Engineer: The target is the regulatory protein RecX from Shewanellaceae, possibly a single domain of it: MTMSAMQVAVGLLARRDYSRYQIKSKLSQKGFLDGEIEAVLGQCESQGYLDDARFAGLLLRSHIAKGHGQNKIRQSMSQKGLTKEIIESSLNQSDCDWFELARQKAAKKYATSGPIQDQKERAKRVRYLLSQGFGFDQVAYALEVDPDFD
The starting minibinder is: NNLEGLSGPERRRQAIEEKLEAYRNQRTRAAEIYGKVKKAEKETDSKVSLEQYKALAPVLIGERAEAEARIKILEAML

Computed backbone of the complex, before any changes:
């Protein structure tokens, strides 16, 4: 017995939240027709099983808990098919102090490392925080209030 | 990060607990969606809503039952 597109979609959404784009992609990969896929997505949205704003909020909270900056979060949300409007709305509605998050991330990473002793170590820490998605001004803030900041 | 002082038994425990969290979430989500499907059938009370309930209820019951079984296995590992 072959599952319908609706059964497949609801089974997926029972396991975890997904974006609309992710469910569409999974249904397309299984060979369902575009019209049927759009009808299923509309029904899942109407019933609240599928909600991109809710998904964005969950993803945002997960990234913040891991100490990720906005650039990493934008990339993650974009890769999951969220619209620019939803991405920026989620970031703008957030109460997160991104400067303080960057500082805490650095403090945790370098808790046992001691003071910055040379330009090579400073460059390494800058590269790390940039790789975590923070902006240059946030990185500068994070490393300047470090008590070992020379 | 495995180099942050986690022993082998601690890494094993963390891996098991991560899977437990995922299955507990699945149990909760399957129950929530089932409730919404059942509520929609009761409120609409039509052939269309009954057919949707009949199609989706077994899927949701199955996802919840799978999560319950996995949770029991994983809890026994701890």
């Amino acid at each position: 017995m072959t599952m319908s597109a609706m059964q497949v979609a609801v089974g997926l959404l029972a396991r975890r939240d997904y974006s609309r784009y992710q469910i569409k992609s999974k249904l397309s990969q299984k060979g369902f027709l575009d019209g049927e896929i759009e009808a299923v997505l509309g029904q899942c949205e109407s019933q609240g099983y599928l909600d991109d704003a809710r998904f964005a909020g969950l993803l945002l909270r997960s990234h913040i808990a891991k100490g990720h900056g906005q650039n990493k979060i934008r990339q993650s949300m974009s890769q999951k098919g969220l619209t620019k409007e939803i991405i920026e709305s989620s970031l703008n509605q957030s109460d997160c102090d991104w400067f303080e998050l960057a500082r805490q991330k650095a403090a945790k990473k370098y808790a046992t490392s001691g003071p910055i002793q040379d330009q090579k170590e400073r460059a390494k820490r800058v590269r790390y925080l940039l790789s975590q998605g923070f902006g240059f001004d946030q990185v500068a803030y994070a490393l300047e209030v470090d008590p070992d900041f020379d | 990060n495995n180099l942050e002082g986690l022993s082998g038994p601690e890494r094993r425990r963390q891996a098991i607990e991560e899977k437990l969290e995922a299955y507990r979430n699945q149990r909760t989500r399957a129950a929530e969606i089932y409730g919404k499907v059942k509520k929609a059938e009761k409120e609409t009370d039509s052939k269309v809503s009954l057919e949707q309930y009949k199609a989706l209820a077994p899927v949701l019951i199955g996802e919840r039952a799978e999560a319950e079984a996995r949770i029991k296995i994983l809890e026994a590992m701890l």

Analyst: Every structure and every effect on binding here comes from computational prediction, not measurement.

Engineer: Does mutating the binder's Ala55 to Ser leave binding intact?

Analyst: Yes, predicted binding is essentially untouched. Ala55, in helix 2, hydrogen bonds through its backbone to the target's Gln7. Serine keeps that bond and adds another to the same residue, with no evident benefit. The starting design remains our reference.

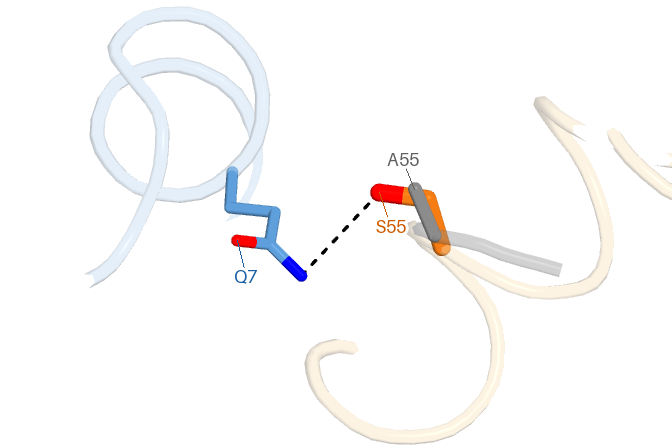
Ala55 to Ser beside the target's Gln7, with the old side chain gray, the new one orange and target residues blue. Dashes in these pictures mark polar contacts in a single prediction; some don't hold up in repeat predictions, and the text doesn't count them.

Engineer: How do Ile33 to Val, Lys36 to Arg, Ala40 to Gly and Leu56 to Met together change affinity?

Analyst: They probably lower it. In the reference, Ile33 rests against the target's Leu13, Ala14 and Tyr49, Lys36 against its Tyr49, and Leu56 against its Met6, Gln7 and Val10, while Ala40 grazes its Gln47. The variant is modelled in a different pose, where none of the four keeps a steady contact. No single mutation can be blamed.

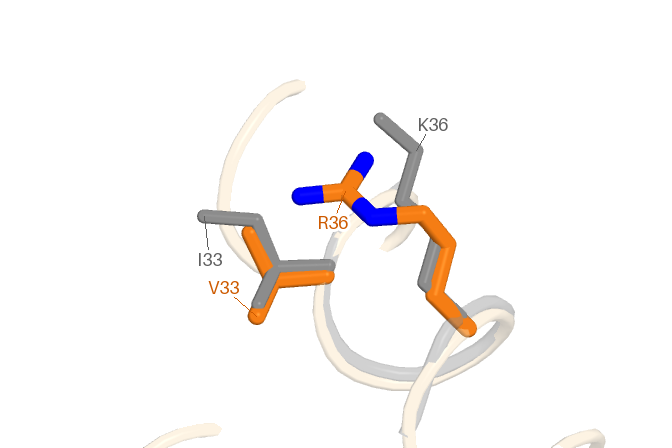
Ile33 to Val and Lys36 to Arg, with the old binder laid onto the new pose.

Engineer: How would Gln26 to Met, Ile33 to Phe, Lys36 to Asn and Leu60 to Ile change the interaction?

Analyst: They are predicted to weaken it greatly, leaving no reliable pose. Besides positions 33 and 36, this variant alters Gln26, which lies against the target's Arg15, and Leu60, which covers its Val10. Phenylalanine may be too bulky for the space isoleucine fills, but that mutation is not isolated.

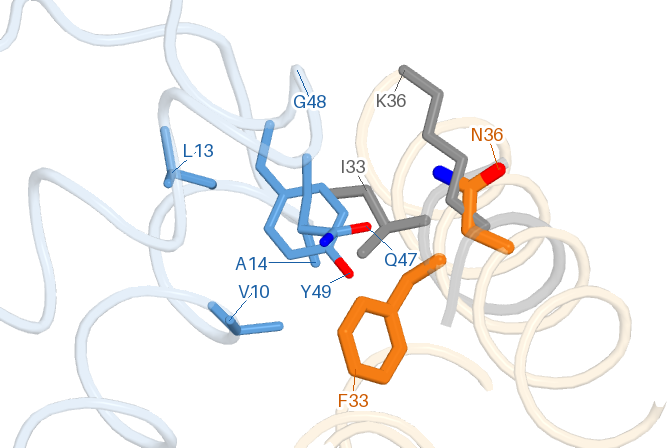
Ile33 to Phe and Lys36 to Asn, overlaid on the reference pose near the target's Leu13, Ala14 and Tyr49.

Engineer: Does binding survive Ile33 to Val, Lys36 to Ala, Leu56 to Arg and Leu60 to Val?

Analyst: No, predicted binding is severely impaired, and the binder cannot be placed with confidence. Three side chains that met the target around Val10, Ala14 and Tyr49 get shorter, and a charge replaces the leucine beside its Met6. Together they plausibly leave a largely nonpolar patch poorly covered.

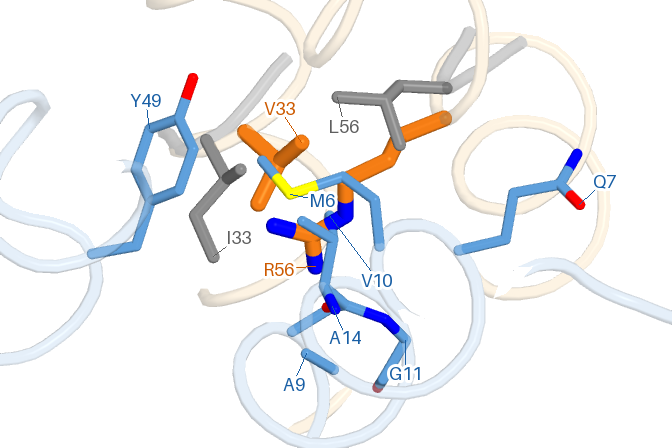
Ile33 to Val and Leu56 to Arg, overlaid on the reference pose near the target's Met6, Val10 and Tyr49.

Engineer: What happens to affinity with Ile33 to Val, Ala40 to Ser, Gln52 to Ile and Leu56 to Val?

Analyst: It is expected to fall sharply, with no dependable pose. Isoleucine cannot make the side-chain hydrogen bond that Gln52 offers the target's Gln43, and the valines have less reach toward its nonpolar patch. Either loss could contribute.

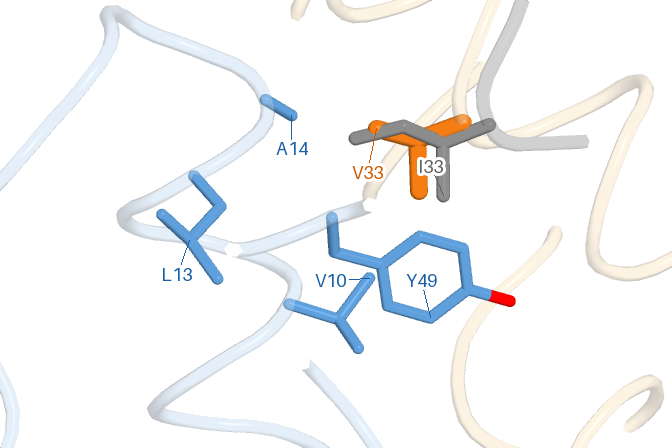
Ile33 to Val, with the target's Val10, Leu13, Ala14 and Tyr49.

Engineer: How would Asn2 to Asp alone change the interaction?

Analyst: It would weaken it, by the prediction. This loop position has no lasting contact with the target in either form. Elsewhere the binder's Glu32, Lys36 and Val37 gain contacts with the target's Arg54, Gly48 and Tyr49 respectively, while Arg29 loses a hydrogen bond to the backbone of the target's Arg16. These shifts don't clearly explain the decline.

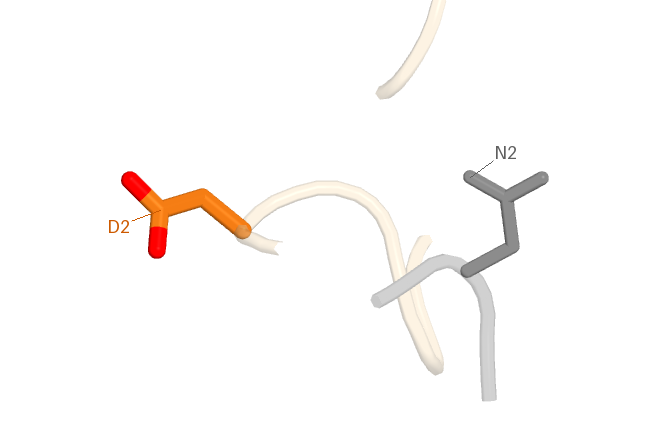
Asn2 to Asp, with the old binder laid onto the new pose.

Engineer: Does Val59 to Tyr leave binding intact?

Analyst: No, it badly impairs predicted binding. Val59, in helix 2, nestles against the target's Met3 and Gln7, and with tyrosine no trustworthy pose emerges. The likely inference is that this spot has room for a compact side chain but not a large ring.

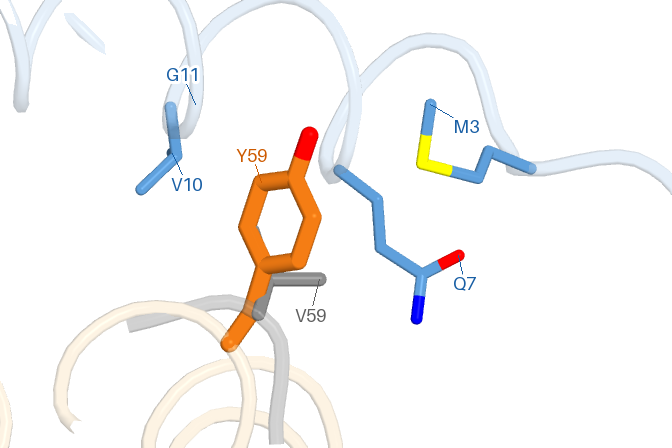
Val59 to Tyr, with the target's Met3, Gln7, Val10 and Gly11.

Engineer: How do Lys19 to Glu, Gln52 to Met, Lys54 to Gln and Leu60 to Ala change affinity?

Analyst: They lower predicted affinity a great deal, and the pose becomes uncertain. Neither lysine steadily touches the target, so suspicion falls on Gln52, which bonds to its Gln43, and on Leu60, since alanine would cover much less of its Val10. Their effects cannot be separated.

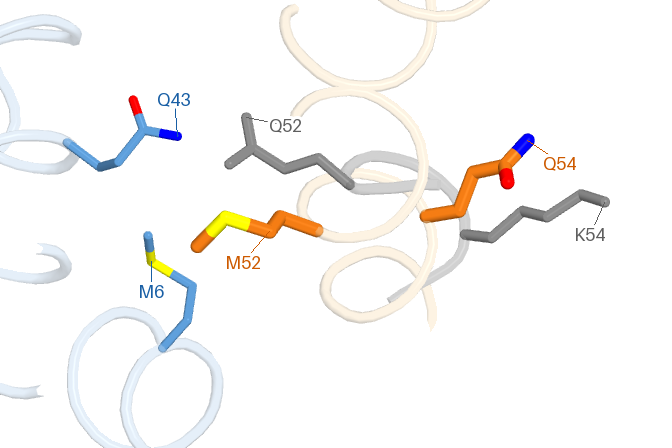
Gln52 to Met and Lys54 to Gln, with the target's Met6 and Gln43.

Engineer: How would Ala15 to Met change the interaction?

Analyst: It likely wouldn't change it. This helix 1 position stays out of the modelled interface. The binder's Ala55 settles against the target's Gln7, and Arg29 again loses its bond to the backbone of the target's Arg16, which suggests that bond is dispensable.

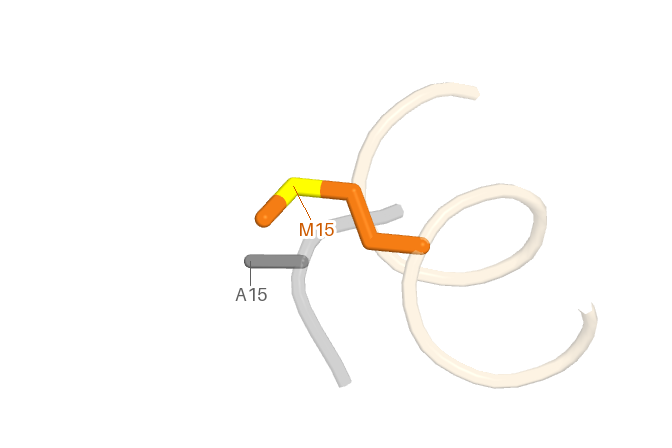
Ala15 to Met on the binder.

Engineer: Is binding preserved with Ala30 to Met, Lys36 to Tyr, Gln52 to Ile and Glu63 to Gln?

Analyst: No, it is predicted to suffer heavily, with no convincing pose. Ala30 only brushes the target's Ala14, and methionine might crowd it. The variant also alters the partners of the target's Tyr49 and Gln43, and removes the charge with which Glu63 forms a salt bridge to its Arg15.

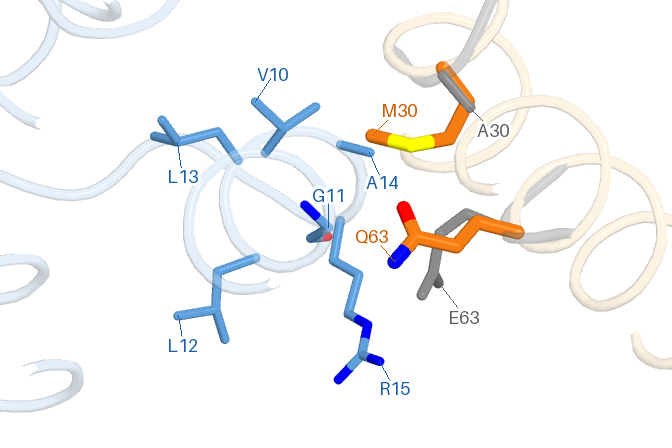
Glu63 to Gln and Ala30 to Met, overlaid on the reference pose near the target's Gly11, Ala14 and Arg15.

Engineer: How does Glu63 to Gln change affinity by itself?

Analyst: It probably lowers it a lot. In the model, glutamine still lies against the target's Ala14 and Arg15, but trades the salt bridge for hydrogen bonds to Arg15 and the backbone of Gly11. The binder's Glu66 now pairs with that arginine. These contacts look reasonable and don't account for so large a loss.

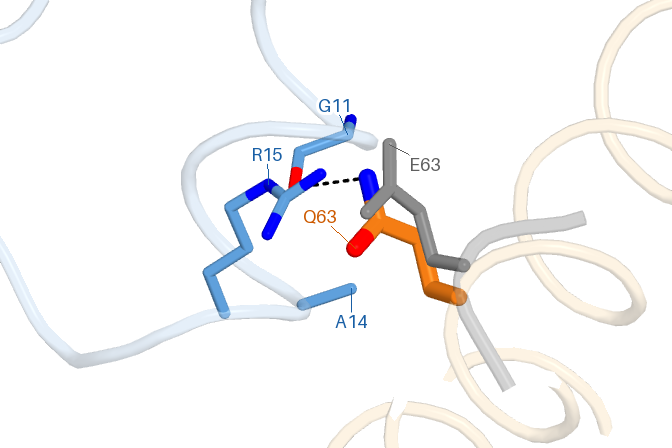
Glu63 to Gln, with the target's Gly11, Ala14 and Arg15.

Engineer: How would Gln26 to Asp change the interaction?

Analyst: It would greatly weaken the predicted interaction, leaving no reliable pose. An acid near the target's Arg15 sounds attractive, but Gln26 in helix 1 serves by packing against that residue. Aspartate is shorter and less favorable in a helix, and either property might matter.

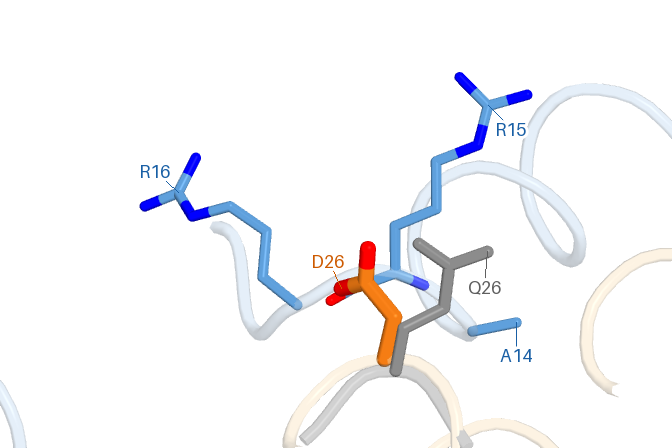
Gln26 to Asp, overlaid on the reference pose near the target's Ala14, Arg15 and Arg16.

Engineer: Do Gln26 to Glu, Arg29 to Trp, Gln52 to Asp and Leu56 to Met leave binding intact?

Analyst: No, computed binding is far poorer, and the placement is uncertain. In the reference, Arg29 forms a salt bridge with the target's Asp17 and hydrogen bonds to the backbone of its Leu13 and Arg16. Tryptophan could not reproduce that network, though the other three mutations also alter interface residues.

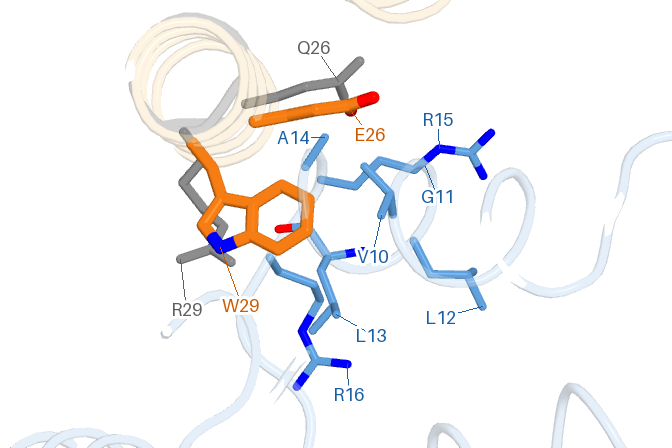
Arg29 to Trp and Gln26 to Glu, overlaid on the reference pose near the target's Leu13, Arg15 and Arg16.

Engineer: How does Asn25 to Phe change affinity?

Analyst: It is expected to lower it. Asn25, in helix 1, hardly reaches the target's Arg15, whereas phenylalanine lies across its Arg15, Arg16 and Asp17. But the binder's Arg29 lets go of the target's Arg16 and the backbone of its Leu13, bonding to the backbone of its Tyr49 instead. The ring seems to win contacts by displacing a more useful neighbor.

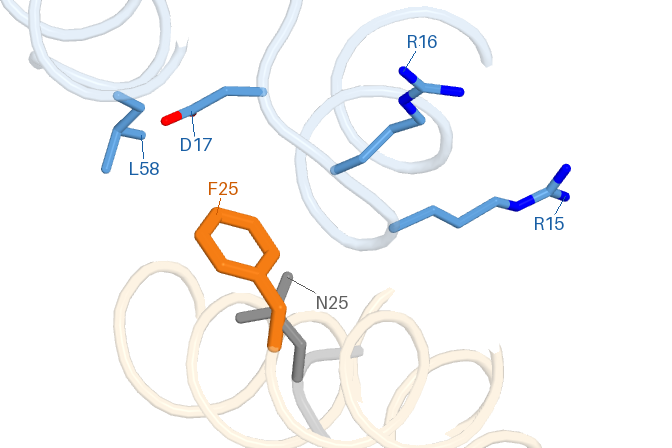
Asn25 to Phe, with the target's Arg15, Arg16, Asp17 and Leu58.

Engineer: How would Gln14 to Glu, Gln26 to Arg, Ile73 to Glu and Met77 to Lys change the interaction?

Analyst: They likely wouldn't, so the starting design is still the reference. Binder positions 14, 73 and 77 lie outside the modelled interface. Arg26 keeps the packing against the target's Arg15 despite their like charges. Set beside the aspartate result, this suggests that reach matters more than charge at position 26.

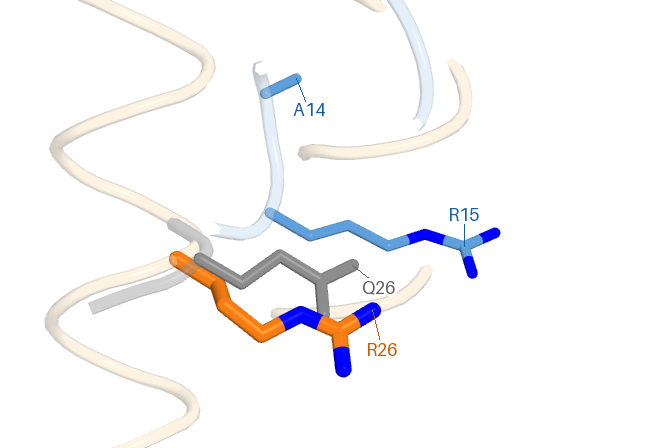
Gln26 to Arg, with the target's Ala14 and Arg15.

Engineer: Does Glu63 to Val leave binding intact?

Analyst: Yes, and it improves predicted binding, so this variant becomes the reference. Valine keeps the helix 2 contact with the target's Ala14 and Arg15, while the binder's Glu66 takes over the salt bridge. That handover also occurs with glutamine, which fares badly, so it cannot be the whole reason. A small nonpolar side chain may better suit the alanine's methyl group and the arginine's hydrocarbon stem.

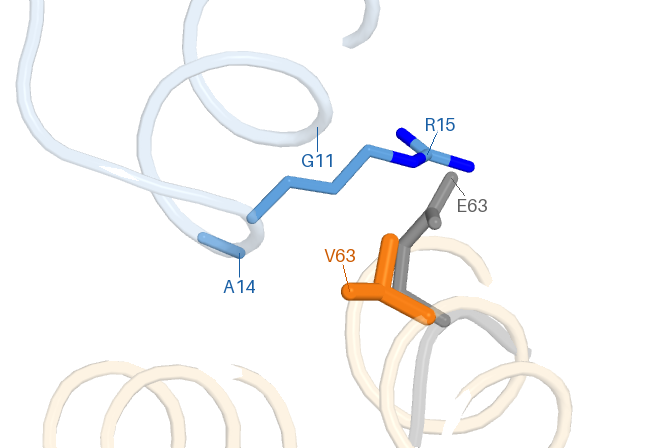
Glu63 to Val, with the target's Gly11, Ala14 and Arg15.

Engineer: With Val63 in place, how do Asn2 to Asp, Glu18 to Asp, Ala30 to Ser and Tyr53 to Phe change affinity?

Analyst: They are predicted to raise it, and all four pass into the reference. Position 2 already skims the target's Lys108 and now also its Ala65, and the nearby binder residue Glu4 gains a salt bridge to its Lys109. Position 18 stays out of contact, position 30 still grazes the target's Ala14, and position 53 loses a faint touch on its Gln47. A more acidic loop may suit those lysines, but Asn2 to Asp alone hurts the starting design, so the credit belongs to the set.

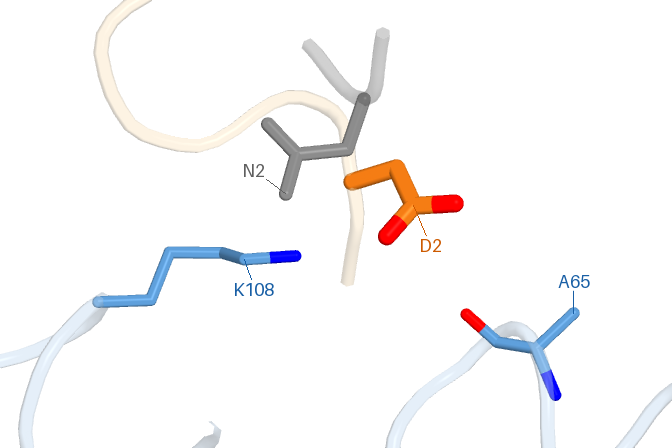
Asn2 to Asp, with the target's Ala65 and Lys108.

Engineer: How would Asp2 to Asn, Gln26 to Met, Ser30 to Ala and Val63 to Glu change the interaction?

Analyst: They would weaken it greatly, according to the prediction. Glu63 reclaims the salt bridge to the target's Arg15, and Glu66 loses it. Met26 still lies against that arginine, and binder positions 2 and 30 make only glancing contacts. The drop fits with undoing the helpful valine, though the other mutations may share in it.

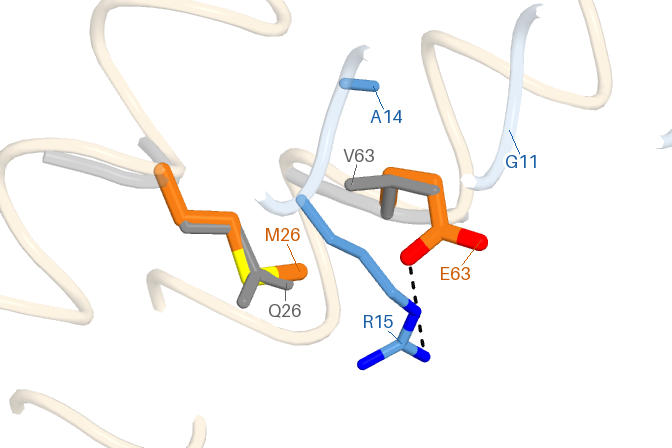
Val63 to Glu and Gln26 to Met, with the target's Gly11, Ala14 and Arg15.

Engineer: Does Glu21 to Ala leave binding intact?

Analyst: Yes, predicted binding is about the same. Neither side chain at this helix 1 position holds a contact with the target, and the mutation is not carried forward.

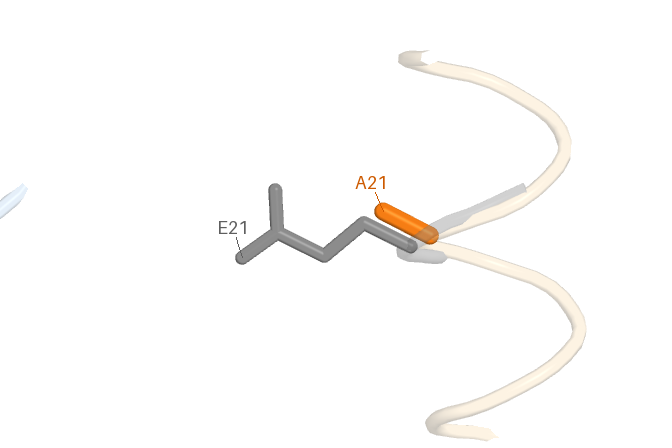
Glu21 to Ala on the binder.

Engineer: Which design comes out best overall?

Analyst: The one combining Glu63 to Val with Asn2 to Asp, Glu18 to Asp, Ala30 to Ser and Tyr53 to Phe. Its predicted binding is far better than the starting design's, and its interface is modelled with confidence.
Its sequence is: NDLEGLSGPERRRQAIEDKLEAYRNQRTRSAEIYGKVKKAEKETDSKVSLEQFKALAPVLIGVRAEAEARIKILEAML

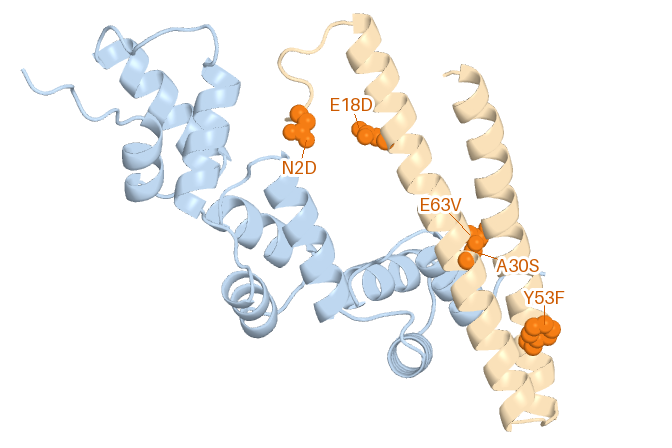
The whole final complex, with the target pale blue, the binder pale orange and side chains that differ from the start as orange spheres.

Engineer: What does this target want from a binder?

Analyst: The predictions favor aliphatic side chains covering the target's surface from Met3 to Ala14, along with its Tyr49. The binder supplies Ile33, Leu56, Val59 and Leu60, helped by Lys36. Around the target's Arg15, they favor a small nonpolar residue at binder position 63, a long side chain such as glutamine or arginine at 26, and Glu66 as the charged partner. The binder's Arg29 holds the target's Asp17 and the backbone of its Leu13, while Glu4 pairs with its Lys109.

They disfavor a large ring at binder position 59 or 25, aspartate at 26 and glutamine at 63. Variants that shorten or replace Ile33, Leu56 or Leu60, or remove Arg29, also fare poorly, although those mutations only appear in combination. Extra contacts alone are a poor guide, since added hydrogen bonds or packing can leave predicted binding unchanged or weaker.